# Substitutions in a minibinder against a P-II family nitrogen regulator

A phenylalanine on a loop stood out in the target site, which otherwise consisted of helix and strand residues. The target was a bacterial P-II family nitrogen regulator, and the binder was a 63-residue miniprotein. All structures were modeled, and the effects on binding are estimates that no experiment has tested.

Target sequence: MKMILTYLPPYRLDRVTRALEHVEGFTGMTVTPARGFGREKLEDDARDVRDQLDDFTPTVRVEAVVSDDRAEAVVQAVLAAAHTGARGDGKIFVLPVEDGVRIKTKARGPRAV

Starting binder sequence: SDEERVAARAVEALRREYGPDVPYRILSVDLMRPARREYLVMIFARDAEGRPFVFASLENARN

Co-folded model of the target and the binder:
């Protein structure tokens, strides 16, 4: 199993959540409002970016746990929905999930997804 | 209240993005205040096909 962990600017959230609903075998996602801090430069504005990195800005975290064979399809769906090429598009992390348990059924592993 | 105005502005932003003729159904509106009377508003909705989606907007209570 993999967790697809995505951080996005708020204005892209609708496109991403709609795209995820069209992925074959996609079973669910969790959306969490957050504030993020990062170091990212415009080519002509490095000093301004550094001076402003003390402020956390609104972001959204989207989490989805999927089977190994679906992870790339989910990553591609998020990329297609979120990519602009500009600063602040966000990030996708793919994390291994050692185990999962569905609380209702006590099912473990891939059947917990 | 500030929260009512912020929610209304976020719903208007959703309407501008999808237009008055594109059907959707709002399920809930959640507000988070990151700082300085700013709100991150998340609107949980269904599209015309009944599929869930989330629209987000940054709204300032002072506008």
């Amino acid at each position: 199993m993999k967790m697809i962990l995505t951080y996005l600017p708020p204005y892209r959230l609708d496109r991403v959540t709609r795209a995820l609903e069209h992925v074959e075998g996609f079973t669910g996602m969790t959306v969490t409002p957050a504030r993020g801090f990062g170091r990212e430069k415009l080519e002509d504005d490095a000093r301004d970016v550094r001076d402003q990195l003390d402020d956390f800005t609104p972001t959204v975290r989207v989490e989805a746990v999927v089977s190994d064979d679906r992870a790339e399809a989910v990553v591609q769906a998020v990329l297609a929905a979120a990519h602009t090429g500009a600063r602040g598009d966000g990030k996708i992390f793919v994390l291994p999930v050692e185990d999962g348990v569905r609380i209702k059924t006590k099912a473990r592993g891939p059947r917990a997804v | 209240s500030d929260e009512e105005r912020v929610a209304a502005r976020a719903v208007e932003a959703l309407r501008r993005e999808y237009g008055p003729d594109v059907p959707y159904r709002i399920l809930s509106v959640d507000l988070m205040r990151p700082a300085r009377r700013e709100y991150l508003v998340m609107i949980f909705a269904r599209d015309a096909e009944g599929r869930p989606f989330v629209f987000a907007s940054l709204e300032n209570a002072r506008n």

The starting design had no reliably modeled binding pose. Each trial made substitutions in the incumbent, the best binder up to that point, and was compared with it.

## Trial 1: M to F at positions 32 and 42, S to G at position 57

Predicted affinity was essentially unchanged, and the starting design remained the incumbent. The substitutions placed aromatic rings on the binder's first and second strands and a flexible glycine on its third. Neither design settled on the target, so contacts offered no explanation.

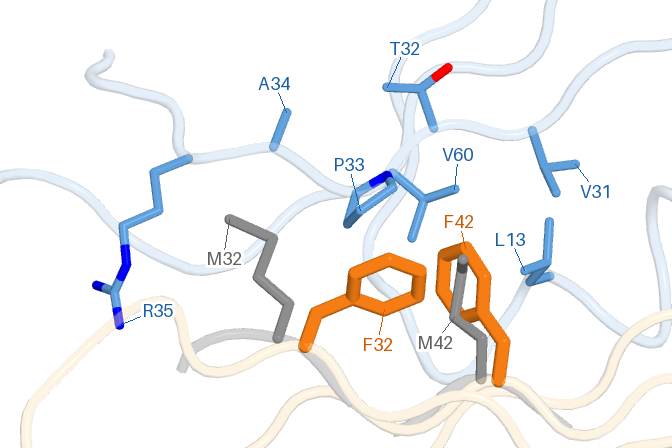
M to F at binder positions 32 and 42 is shown with target L13, V31 to R35 and V60, with old side chains gray, new ones orange and target residues blue. Each close-up shows one of several predicted models, with close polar atoms joined by dashes; some don't hold up in repeat predictions, and the text doesn't count them.

## Trial 2: A to S at position 35, D to N at position 47, R to L at position 51

Predicted affinity rose, and the variant became the incumbent. A defined pose emerged, in which binder S35, on a loop, hydrogen-bonded to target D54. Binder L51 on the third strand grazed target H22, while N47 on the second made no consistent contact. The serine hydroxyl could suit an acidic neighbor, but no single substitution could be credited.

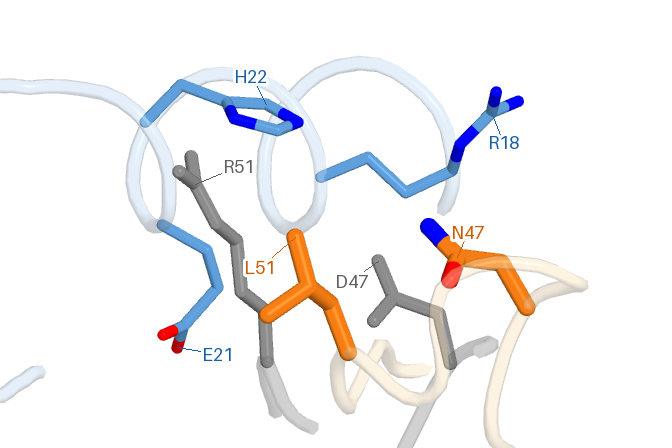
D to N at binder position 47 and R to L at position 51 are shown with target R18, E21 and H22.

## Trial 3: M to W at position 42, V to N at position 54

The variant was predicted to bind far more weakly and was dropped. Binder M42 had rested against target V31 and P33. Binder V54, on the third strand, had packed against target L13, and its backbone had hydrogen-bonded to target T17 and the backbone of D14. The pose was lost, perhaps because tryptophan was too bulky or asparagine too polar for these nonpolar contacts.

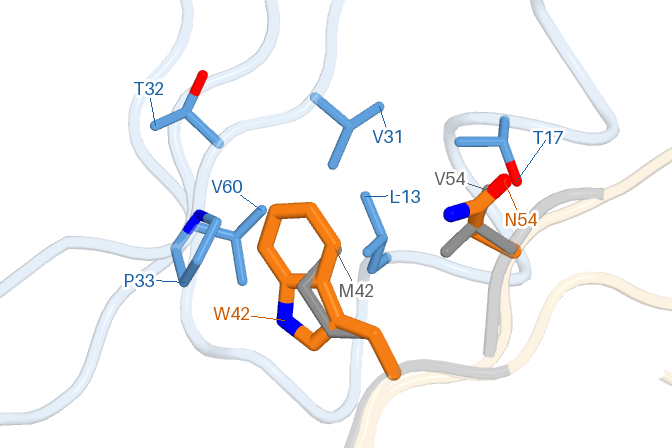
M to W at binder position 42 and V to N at position 54 are overlaid on the earlier pose, near target L13, T17, V31 to P33 and V60.

## Trial 4: Y to A at position 18

Predicted affinity fell sharply, and the incumbent stood. Y18, on the binder's first helix, had hydrogen-bonded to target D14 and R18. Alanine has neither the reach nor the hydroxyl to do so, and this substitution alone left no reliable pose. The tyrosine therefore appeared to anchor the binder to the target helix.

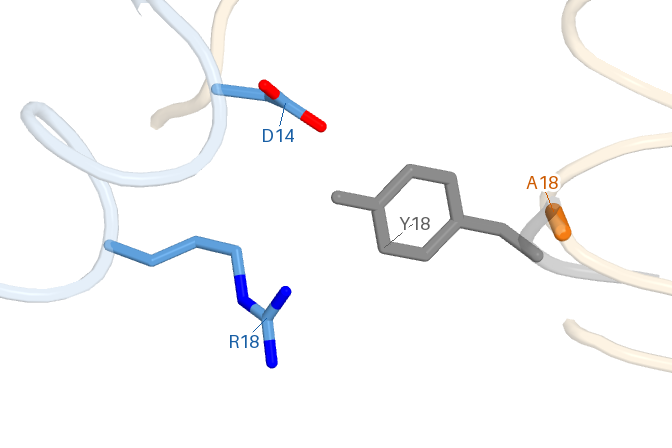
Y to A at binder position 18 is overlaid on the earlier pose, beside target D14 and R18.

## Trial 5: L to I at position 40, R to E at position 62

This pair was set aside after a large fall in predicted affinity. Binder L40, on the second strand, had lain against target P10 and P33, whereas the binder's loop residue R62 had no stable partner. The variant had no dependable pose. Isoleucine branches closer to the backbone and may have fitted the prolines poorly, although the charge reversal could also have contributed.

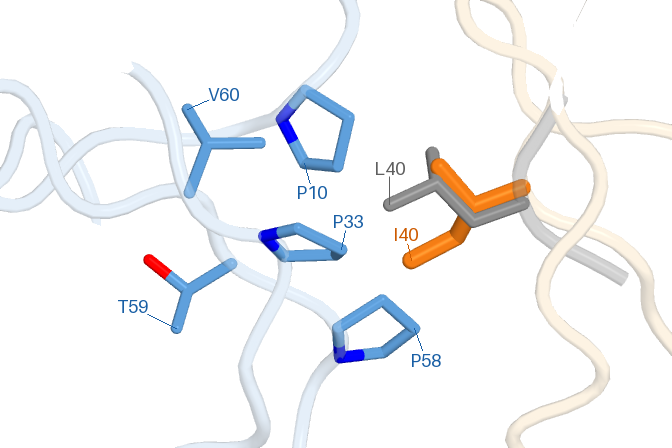
L to I at binder position 40 is shown with target P10, P33 and P58 to V60.

## Trial 6: L to V-like branched I at position 31, P to V at position 34, R to V at position 36

Predicted binding became much weaker, and the substitutions were discarded. Binder L31, on the first strand, had made a backbone hydrogen bond to target R35. In the following binder loop, P34 had brushed target D54 and R36 had formed a salt bridge with target D51. Losing that charge pair or the proline's rigidity could explain why the pose disappeared.

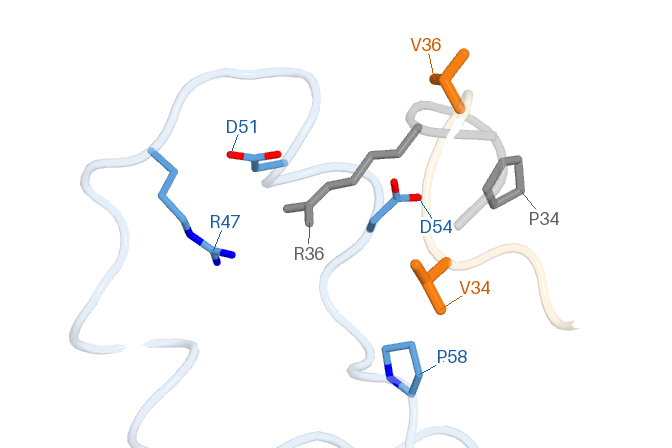
P to V at binder position 34 and R to V at position 36 are overlaid on the earlier pose, near target R47, D51, D54 and P58.

## Trial 7: S to A at position 35

With alanine restored, the binder was predicted to bind more tightly and became the incumbent. Position 35 still hydrogen-bonded to target D54, now through its backbone. Binder M32 gained a backbone hydrogen bond to target R35, and binder R33 gained hydrogen bonds to the backbone of target D54 and F56. The hydroxyl was thus dispensable, and its removal may have let the neighboring strand seat better.

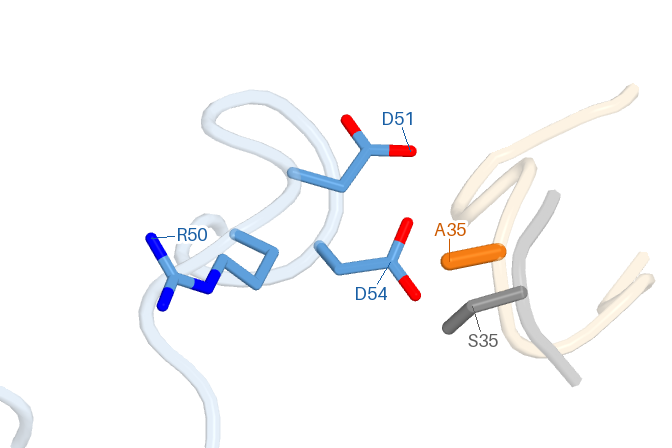
S to A at binder position 35 is shown with target R50, D51 and D54.

## Trial 8: A to K at position 35, L to R at position 51

Predicted affinity rose, and both substitutions were carried forward. Binder K35 packed against target D54 in place of alanine's backbone hydrogen bond. Binder R51 kept leucine's contact with target H22 and added packing and a salt bridge with target E21. Each positive side chain lay beside an acidic residue, a plausible source of the gain, though their effects were not separated.

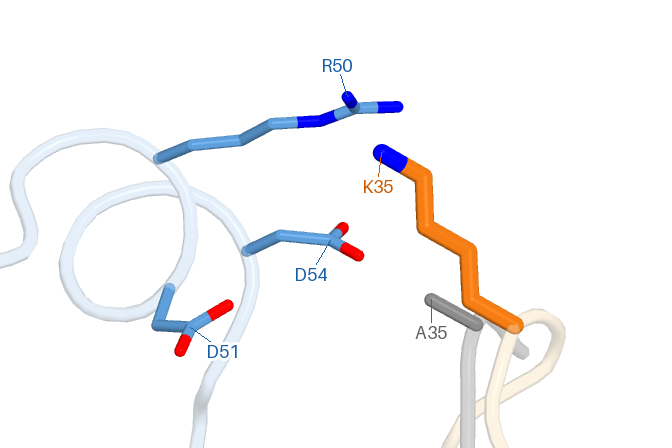
A to K at binder position 35 is shown with target R50, D51 and D54.

## Trial 9: D to A at position 30

The result was a steep fall in predicted affinity, so the incumbent was retained. Binder D30, on the first strand, had packed against target P33, and the variant lacked a credible pose. That modest contact did not readily explain so large an effect.

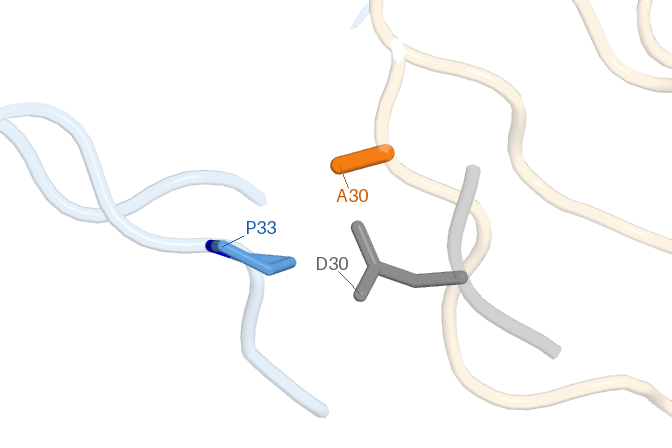
D to A at binder position 30 is overlaid on the earlier pose, beside target P33.

## Trial 10: D to A at position 30, N to D at position 47

Predicted affinity stayed about level, and the incumbent was not replaced. Binder A30 packed against target P33 as aspartate had. Binder D47 formed a salt bridge with target R18 where asparagine had no steady partner, while binder R51 lost its bridge to target E21. Comparison with trial 9 showed that D47 offset the cost of A30, possibly through the new bridge or by restoring the binder's net charge.

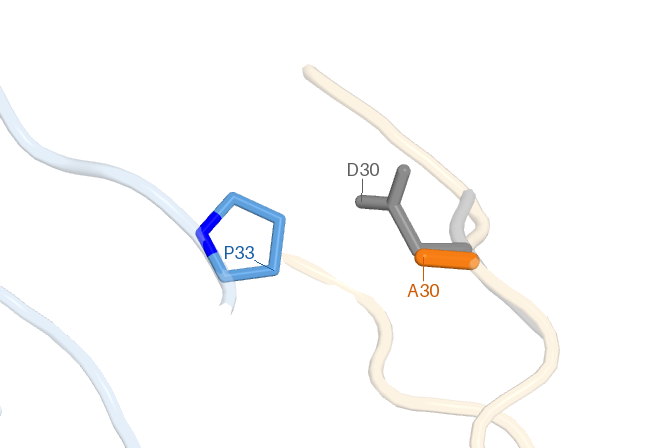
D to A at binder position 30 is shown with target P33.

## Trial 11: Y to F at position 18, R to Q at position 33, R to I at position 51

These substitutions lowered predicted affinity greatly and were not kept. Binder Y18 had hydrogen-bonded to target D14 and R18, and binder R51 had paired with target E21. Binder R33, on the first strand, had bonded to the backbone of target F56 and packed against P58, despite sitting near the like-charged target K41. No clear pose remained, suggesting that any relief of repulsion was outweighed by the loss of the hydroxyl, the arginines or both.

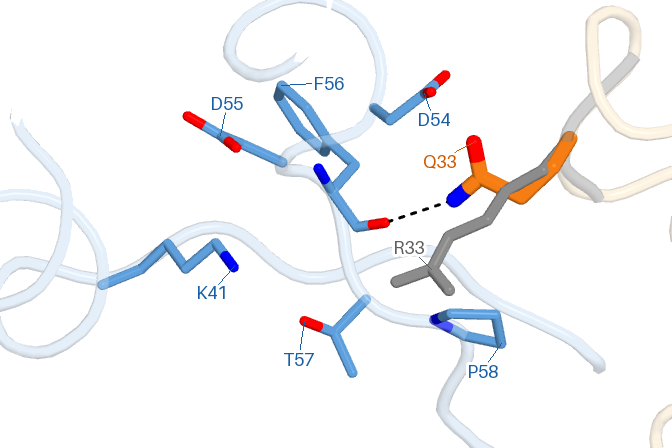
R to Q at binder position 33 is shown with target K41 and D54 to P58.

## Trial 12: L to P at position 31, N to D at position 47

The variant was predicted to bind more tightly and took over as the incumbent. Binder P31 preserved the backbone hydrogen bond to target R35, and its ring may have stiffened that stretch of strand. As in trial 10, binder D47 paired with target R18 while the bridge from binder R51 to target E21 disappeared. The gain belonged to the two substitutions jointly.

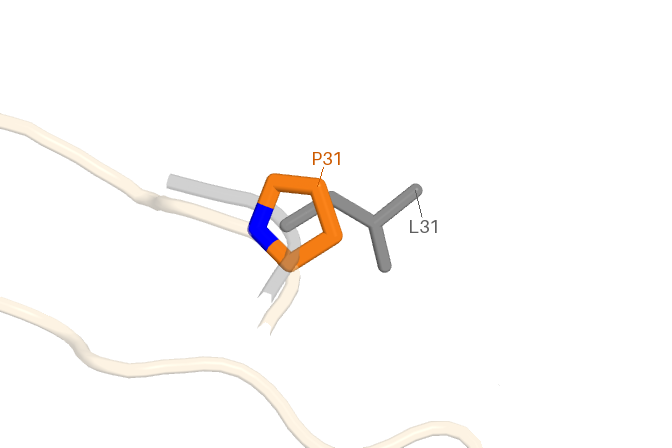
L to P at binder position 31 is shown, with no target residue close enough to draw.

## Trial 13: R to K at position 33, M to W at position 42

Predicted affinity dropped steeply, leaving the incumbent in place. Binder R33 had lain against target D54 and P58, and binder M42 against target V31 and P33. As in trial 3, a variant carrying W42 had no reliable pose. Crowding by tryptophan was a likely common cause, but lysine's shorter reach could also have mattered here.

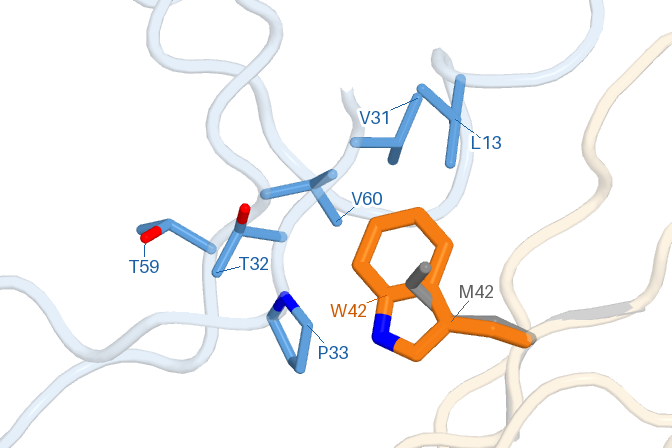
M to W at binder position 42 is overlaid on the earlier pose, near target L13, V31 to P33, T59 and V60.

## Trial 14: D to S at position 30, E to N at position 38

The binder was predicted to bind more weakly, and neither substitution was adopted. Binder S30 still packed against target P33. On the binder's second strand, N38 lacked glutamate's light contact with target P58, and binder R33 also lost its packing there. Looser contact around P58, or the removal of negative charge, may have been responsible.

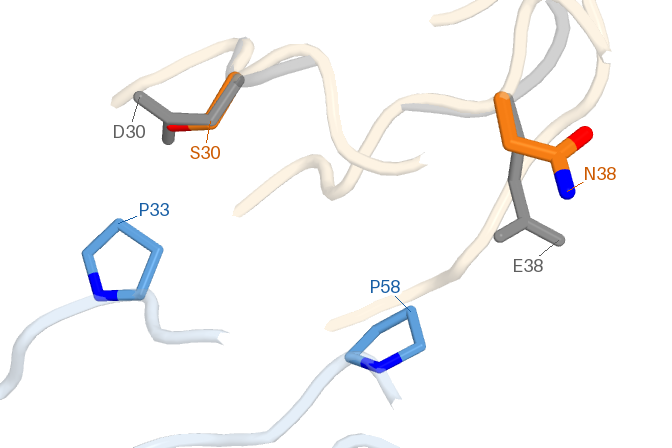
D to S at binder position 30 and E to N at position 38 are shown with target P33 and P58.

## Trial 15: P to V at position 31, P to I at position 34, D to K at position 47

A large fall in predicted affinity ruled this variant out. Binder P31 had made a backbone hydrogen bond to target R35, P34 had skimmed target D54, and D47 had paired with target R18. The pose was lost. Lysine would be expected to repel R18, and removing the prolines may have loosened the binder's backbone.

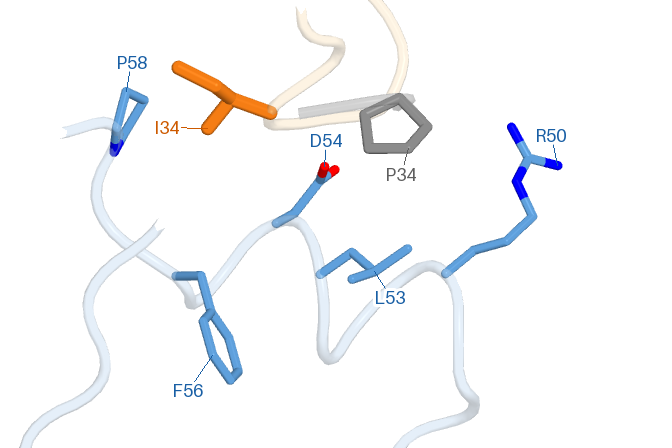
P to I at binder position 34 is overlaid on the earlier pose, near target R50, L53, D54, F56 and P58.

## Trial 16: Y to Q at position 18, F to E at position 53

Predicted binding was far weaker, and the incumbent was kept. Binder Y18 and the third-strand F53 had both packed against target D14 and R18, with the tyrosine also hydrogen-bonding to D14. The variant had no settled pose. Flexible polar side chains probably covered this helix less well than rings, and glutamate may have repelled D14.

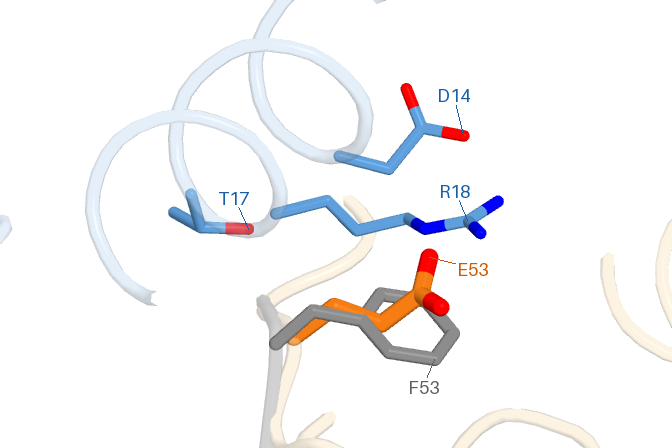
F to E at binder position 53 is shown with target D14, T17 and R18.

## The final design and the target's preferences

The best design came from trial 12 and was predicted to bind far more tightly than the start, with a confidently modeled interface. Because positions 47 and 51 had reverted, it differed from the start only by L to P at position 31 and A to K at position 35.

Final binder sequence: SDEERVAARAVEALRREYGPDVPYRILSVDPMRPKRREYLVMIFARDAEGRPFVFASLENARN

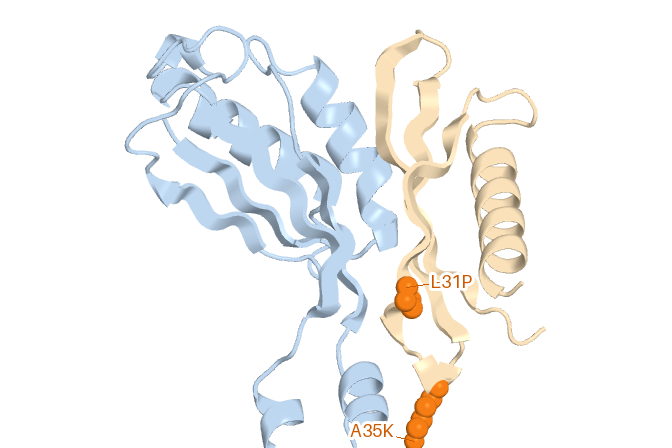
The final complex is shown with the target pale blue, the binder pale orange and side chains that differ from the start as orange spheres.

Along the target helix, the predictions favored binder Y18 and F53 over target D14 and R18, an acidic residue at binder position 47 opposite R18, and R51 beside target H22. Moderately sized nonpolar side chains suited the patch formed by target P10, L13, V31, P33 and P58, which was covered by binder L40, M42, V54, A56 and L58. Binder P31 and M32 held target R35 through their backbones. Near the acidic target residues D51 and D54, the predictions favored positive side chains, with binder K35 forming a salt bridge to D51 and binder R33 packing against D54.

The clearest changes to avoid were alanine at binder position 18 and, unless D47 was present, at position 30. With less certainty, since they came in combinations, the predictions also disfavored tryptophan at position 42, polar replacements at 53 and 54, lysine at 47, and the loss of P34 or of the arginines at 33 and 36.